The target is a response regulatory domain-containing protein from Desulfovibrionaceae.

Target sequence: MDILIVTSRPEHWAPVLPVMEGRGASVRQAGSLEQGMELVRQQAPALAVLDLGLEPEELRKAVIDILMVNAMIHTAAVSPMTAAEFHDKMEGLGMLMSLPVDFSVQDVEKMMTALEGLAG

Starting antibody Fv, numbered sequentially along each chain: VH: EVQLVQSGAEVKKPGESLKISCRGSGYKSTSYPIGWVRQMPGKGLEWMGIIAPVNSLTRYSPSFQGQVTISADKSINTAYLQWSSLKASDTAMYYCARIYRHFGSPNLVADYWGQGTLVTVSS VL: DIQMTQSPSSLSASVGDRVTITCRASQSIGNPLNWYQQKPGKTPKLLIYAASNLQSGVPSRFSGSGSGTDFTLTISSLQPEDFATYYCQQGLTPSNLSFGQGTKVEIK

In silico complex, binder last:
Amino acid sequence: MDILIVTSRPEHWAPVLPVMEGRGASVRQAGSLEQGMELVRQQAPALAVLDLGLEPEELRKAVIDILMVNAMIHTAAVSPMTAAEFHDKMEGLGMLMSLPVDFSVQDVEKMMTALEGLAG
Amino acid sequence: EVQLVQSGAEVKKPGESLKISCRGSGYKSTSYPIGWVRQMPGKGLEWMGIIAPVNSLTRYSPSFQGQVTISADKSINTAYLQWSSLKASDTAMYYCARIYRHFGSPNLVADYWGQGTLVTVSS
Amino acid sequence: DIQMTQSPSSLSASVGDRVTITCRASQSIGNPLNWYQQKPGKTPKLLIYAASNLQSGVPSRFSGSGSGTDFTLTISSLQPEDFATYYCQQGLTPSNLSFGQGTKVEIK
């Protein structure tokens, strides 16, 4: 399962990459939205995870950019918003979920389980 | 309440330009994609294209690529459909619609529609 | 491009009848398939999204089923207000969210 992580803080993802790969993920990384969009156009991932500290309006824009390429790409975001705030501000774009800024292995495992449920 | 309000009916001659509008209101976020749909007299619905007002990113149906211009002004949550030179065959009802995706779904759906703009092009 | 073909093009039915309309995609789309109702002189109205999900405010006599290429809209007991044209639409590709040609449901 091809997963793209778009992050300005790759060191925060390093501990969870083996967990994702152990569950069958093939992980690509991008350091910026521009680089991430290039990788999306080259090969559509099953999931794009956005970890760029974007404000809600900017996050909506990034998700829209991805869906305009291929609506089959699922999206998730690292966000400081509460679950209620995230649902209010990010509705209508088909996002899978948010992850907390200080996401744990357990948070990433929940994301992988949710994604696996959509593939079936 | 979610509303899409379109500009009024137009009567034009071949060769004239035209720009019609679709203004959205009543939803918490202003950055939903807007689609345009043509319905020729007595015919079915035809997808024309989609725009995201937040960034003006636009995708056209192959049949409409190069035939119309879709644009937006995000500051007033408005999408536009524009012809540089109208033809009699452009006579139709034109609808705009808000494009929505439910959480966890790849499905794009037109959940709210404008009232339509009738464009009549005759000499 | 994905073409959507509806069957039948029109049908006549009586109040209380069970009505079935089919829609076929030219290639597999999964479940991104929407159904709309359009009454004469009116704007289209969303009935069903993603093959089987009933839109809020739509009567429960409407249902949708199918996945892949073959989809069905069913009206379990036709009411006078249901005489309209029905359209399917594939919900997958933003550049071409194409519609079926429509099915007109008329009073018998």

All structures and binding outcomes here are predictions from modeled complexes, not measurements.

## Mutant 1

Where does heavy-chain S31N with G104L stand relative to the starting design?

Result: Far behind in predicted binding. Originally, S31 in CDR-H1 hydrogen-bonds to target R60, and G104 in CDR-H3 makes backbone hydrogen bonds with target G94 and M95. The mutant cannot be placed reliably, so its contacts are unknown. Leucine may crowd that close backbone pairing.

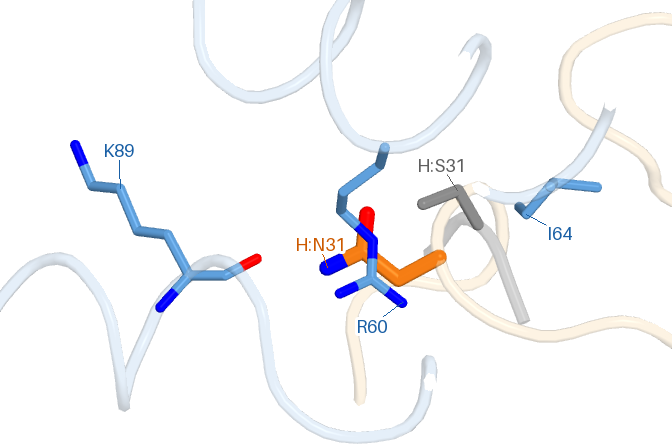
Heavy-chain S31N, overlaid on the earlier pose near target R60, I64 and K89, with the old side chain gray, the new orange and target residues blue. Here and below, any dashes link polar atoms that lie close in one sampled model; the text goes by what most predictions agree on, which may be fewer bonds.

## Mutant 2

Which way do heavy-chain S31W and Y100H shift affinity?

Result: Sharply downward, in the prediction. W31 lies against target R60 and K89 and bonds to R60 through its backbone, while H100 keeps tyrosine's contact with target G92. However, heavy-chain S29 loses R60, and heavy-chain K28 loses its salt bridge to target D88. Tryptophan's bulk or the loss of tyrosine could be responsible.

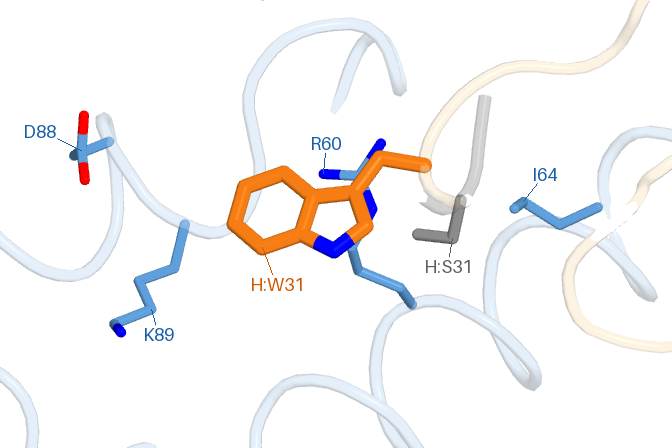
Heavy-chain S31W beside target R60, I64, D88 and K89.

## Mutant 3

Would heavy-chain L57G with Y100T be preferred over the best design so far?

Result: No, it is predicted to bind far worse. L57 in CDR-H2 rests on target M68, and Y100 on target G92; their smaller replacements only graze those partners. Heavy-chain S31 also loses its bond to R60. Reduced packing at both patches plausibly explains the drop.

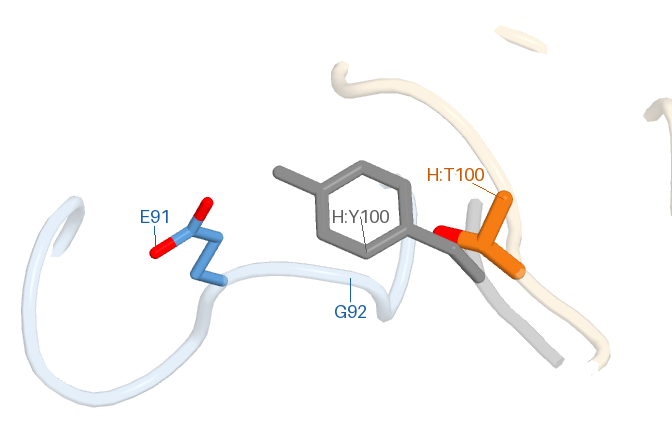
Heavy-chain Y100T beside target E91 and G92.

## Mutant 4

Before ordering heavy-chain T58K with G104D, should we expect better or worse binding?

Result: Much worse binding is expected. T58 only brushes target M68, and K58 finds no lasting partner. D104 gives up the backbone bonds to target G94 and M95. Despite new contacts nearby, heavy-chain R101 and R59 lose bonds to target L93 and M68, respectively. Both replacements of G104 accompany large losses, suggesting that the pairing needs glycine.

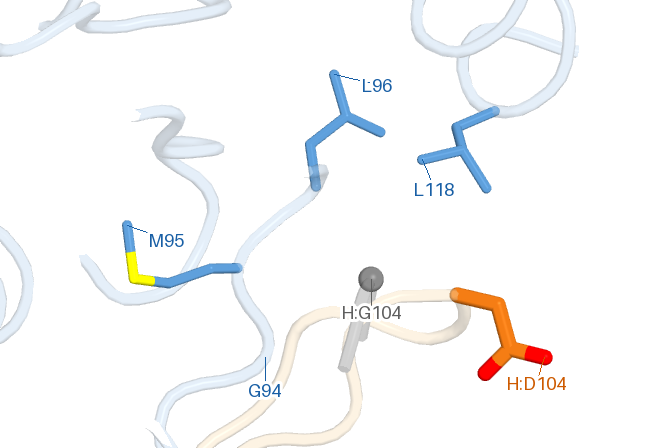
Heavy-chain G104D beside target G94, M95, L96 and L118.

## Mutant 5

Evaluate heavy-chain Y100H with R101L: better, worse or equivalent?

Result: A far worse binder, as modeled. H100 still meets target G92. L101 keeps arginine's backbone bonds to target G92, L93 and G94 and its packing on L67 and L93, but loses A71 and the packing on G94. Y100H also appears in mutant 2, making it a suspect, though its contacts do not show why.

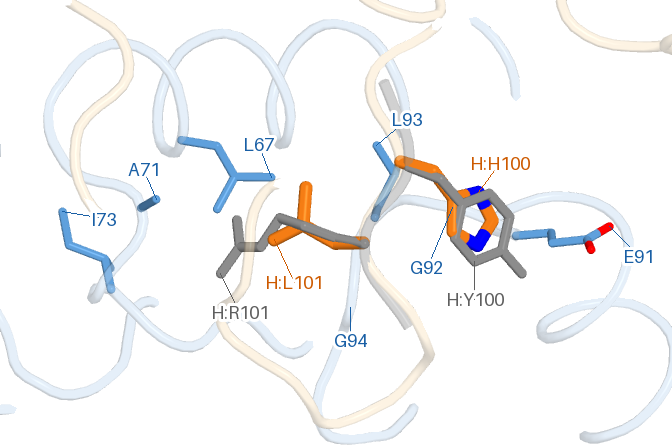
Heavy-chain R101L and Y100H beside target L67, A71, I73 and E91 through G94.

## Mutant 6

Where does heavy-chain S31D with P53L stand against the best design so far?

Result: Behind it in predicted binding. Where serine offered a hydrogen bond, D31 packs against target R60 and forms a salt bridge. Heavy-chain S29 loses R60, and K28 switches from target D88 to E57. Position 53 has no lasting target contact either way, but removing proline may unsettle CDR-H2.

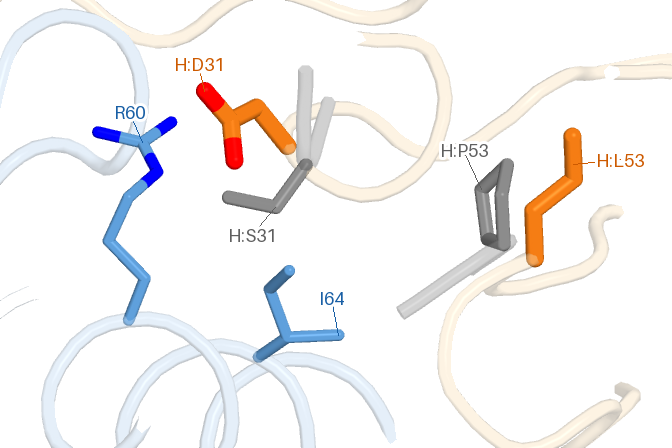
Heavy-chain S31D and P53L near target R60 and I64.

## Mutant 7

In which direction do heavy-chain S31D and R101L move affinity?

Result: Upward; predicted affinity rises. D31 again pairs its negative charge with target R60, and L101 keeps the backbone bonds while resting on nonpolar target L67 and L93. Heavy-chain A52, V54 and P106 gain packing on target M68, I64 and H74, respectively. Each swap appeared earlier in a weaker mutant, which casts suspicion on their former partners, P53L and Y100H. Both swaps carry forward.

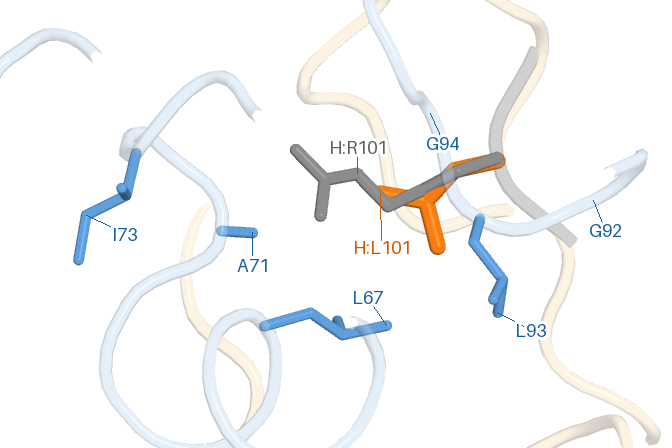
Heavy-chain R101L beside target L67, A71, I73, G92, L93 and G94.

## Mutant 8

Is heavy-chain N55D with light-chain T93G preferable to the best design so far?

Result: Yes, it is predicted to bind better. N55 hydrogen-bonds to target D65, whereas D55 forms a salt bridge with target K61, at the price of sitting near D65's like charge. Light-chain G93 grazes target A71, where threonine had no steady contact. The credit cannot be divided, and both swaps carry forward.

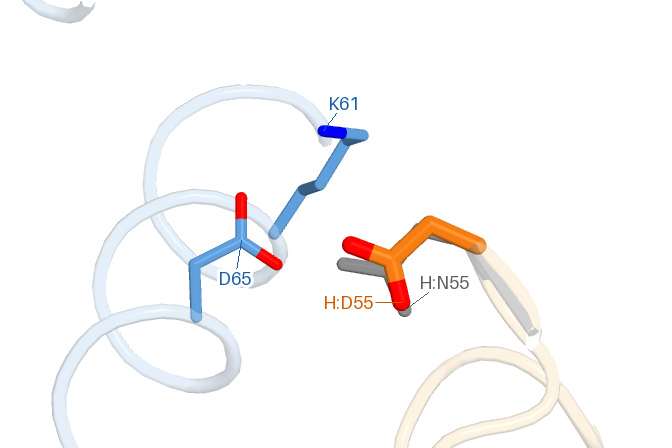
Heavy-chain N55D beside target K61 and D65.

## Mutant 9

If we order heavy-chain I50L with P106I, do we get a better or worse binder?

Result: Worse; computed binding drops. L50 packs on target M68 as isoleucine did. I106 keeps target M72 but trades H74 for A71, and light-chain L92 loses M72. Proline may hold CDR-H3 in a shape that lets both chains reach that methionine.

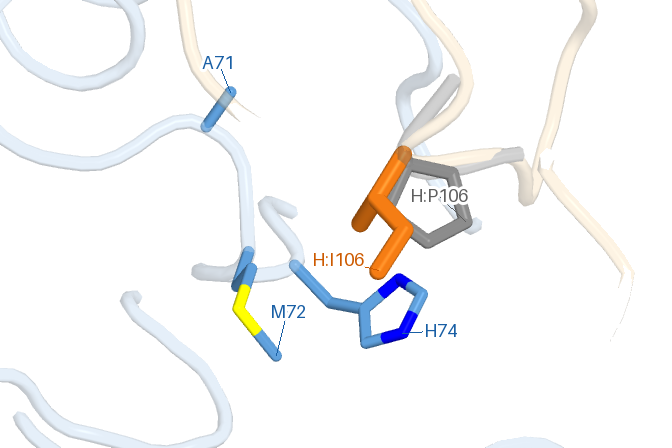
Heavy-chain P106I beside target A71, M72 and H74.

## Mutant 10

Is heavy-chain D55N with F103W better, worse or equivalent?

Result: About equivalent in predicted binding. N55 trades the bridge to target K61 for its former bond to D65. W103 covers the same target residues as phenylalanine (F86, H87, M90, E91 and M95) and adds a hydrogen bond to H87. Elsewhere, heavy-chain I50 and P106 lose packing. Either aromatic seems to fit, although the swaps could offset each other. Neither is kept.

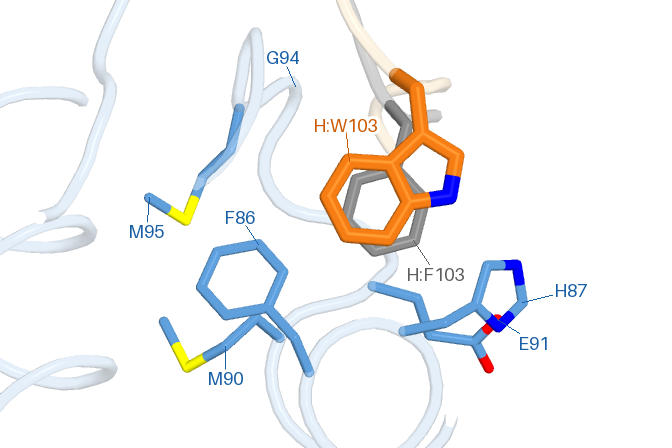
Heavy-chain F103W beside target F86, H87, M90, E91, G94 and M95.

## Mutant 11

How does heavy-chain K28S with T30S compare with the best design so far?

Result: Roughly level in predicted binding. S28 loses lysine's salt bridge to target E57, and S30 skims target I64 just as threonine does. That bridge probably contributes little, as is common for charge pairs exposed to water. Neither swap is kept.

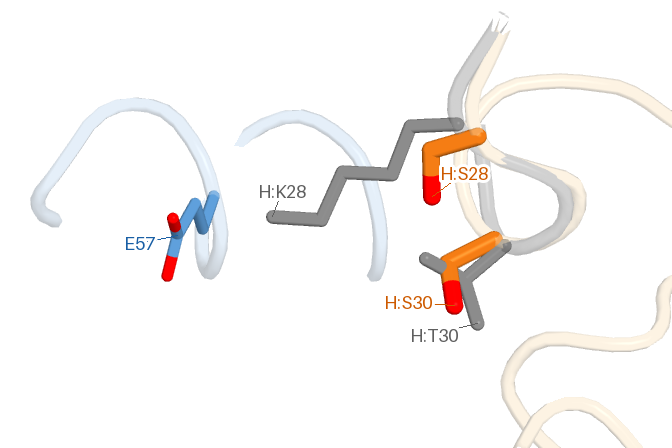
Heavy-chain K28S and T30S near target E57.

## Mutant 12

Which way does affinity go with heavy-chain Y32N and Y100D?

Result: Steeply downward, by prediction. Both tyrosines rest on target G92, and Y100 now also hydrogen-bonds to target E91. The mutant yields no dependable binding arrangement. Flat rings probably suit the exposed backbone at a glycine, and aspartate might be repelled by E91.

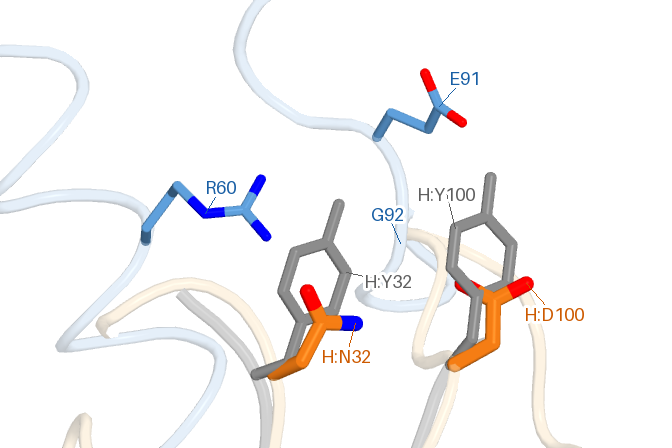
Heavy-chain Y32N and Y100D, overlaid on the earlier pose near target R60, E91 and G92.

## Mutant 13

Would heavy-chain A110L with light-chain L92M be favored over the best design so far?

Result: Yes, its modeled binding is better. Heavy-chain position 110 has no steady target contact before or after, and light-chain M92 packs on target M72 as leucine did. The contacts leave the gain unexplained; flexible methionine may fit more closely, or L110 may support CDR-H3. Both swaps carry forward.

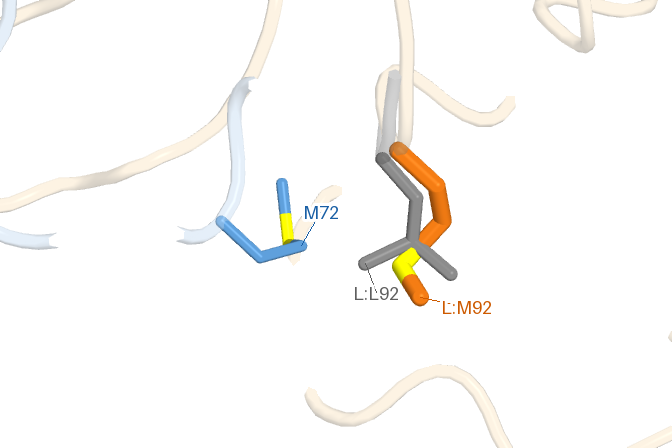
Light-chain L92M beside target M72.

## Mutant 14

Would ordering heavy-chain R59L with H102A give better or worse binding?

Result: Neither; predicted binding is about the same. L59 still packs on target M68 but lacks arginine's hydrogen bond to its backbone. A102, like histidine, scarcely reaches target G94, and heavy-chain L108 loses target A71. The hydrogen bond and the histidine ring both appear dispensable. Neither swap is kept.

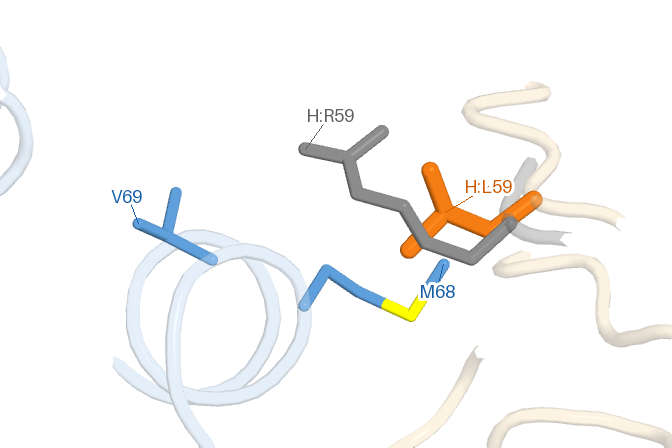
Heavy-chain R59L beside target M68 and V69.

## Mutant 15

How do heavy-chain F103Q and N107M rate: better, worse or equivalent?

Result: A worse binder, as computed. Q103 exchanges phenylalanine's broad packing for a hydrogen bond to the backbone of target L96. M107 loses asparagine's faint contact with target M72. The likelier cause is that polar glutamine cannot replace a ring against target F86, M90 and M95.

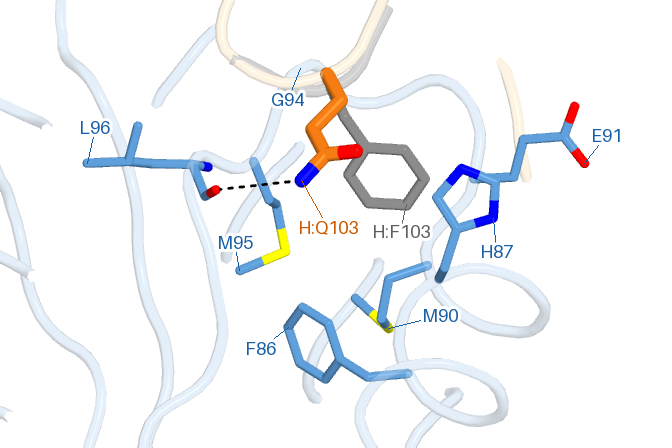
Heavy-chain F103Q beside target F86, H87, M90, E91, G94, M95 and L96.

## What the target wants

Mutant 13 is the overall best, predicted to bind far better than the start. It carries heavy-chain S31D, N55D, R101L and A110L, and light-chain L92M and T93G.

Final sequence: VH: EVQLVQSGAEVKKPGESLKISCRGSGYKSTDYPIGWVRQMPGKGLEWMGIIAPVDSLTRYSPSFQGQVTISADKSINTAYLQWSSLKASDTAMYYCARIYLHFGSPNLVLDYWGQGTLVTVSS VL: DIQMTQSPSSLSASVGDRVTITCRASQSIGNPLNWYQQKPGKTPKLLIYAASNLQSGVPSRFSGSGSGTDFTLTISSLQPEDFATYYCQQGMGPSNLSFGQGTKVEIK

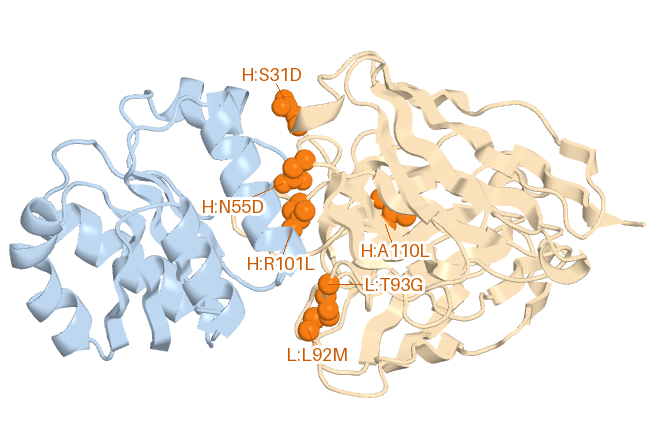
The final complex, with the target pale blue, the binder pale orange and side chains that differ from the start as orange spheres.

The predictions favor a CDR-H3 backbone paired with the target loop from G92 to M95, with leucine at heavy-chain 101 and glycine at 104. They favor tyrosines at heavy-chain 32 and 100 over target G92, and a large aromatic at 103 against target F86, H87, M90 and M95.

Target M68 and M72 appear to want nonpolar cover: heavy-chain I50 and L57 on the first, heavy-chain P106 and light-chain M92 on the second. Aspartates at heavy-chain 31 and 55 complement target R60 and K61, though the case for D55 is less certain. Heavy-chain 28, 30, 59 and 102 look tolerant.

Because every swap came paired, the cautions are inferences. In the heavy chain, the predictions argue against replacing G104, shrinking Y100 or L57, putting a small polar residue in place of F103, or removing P53 or P106.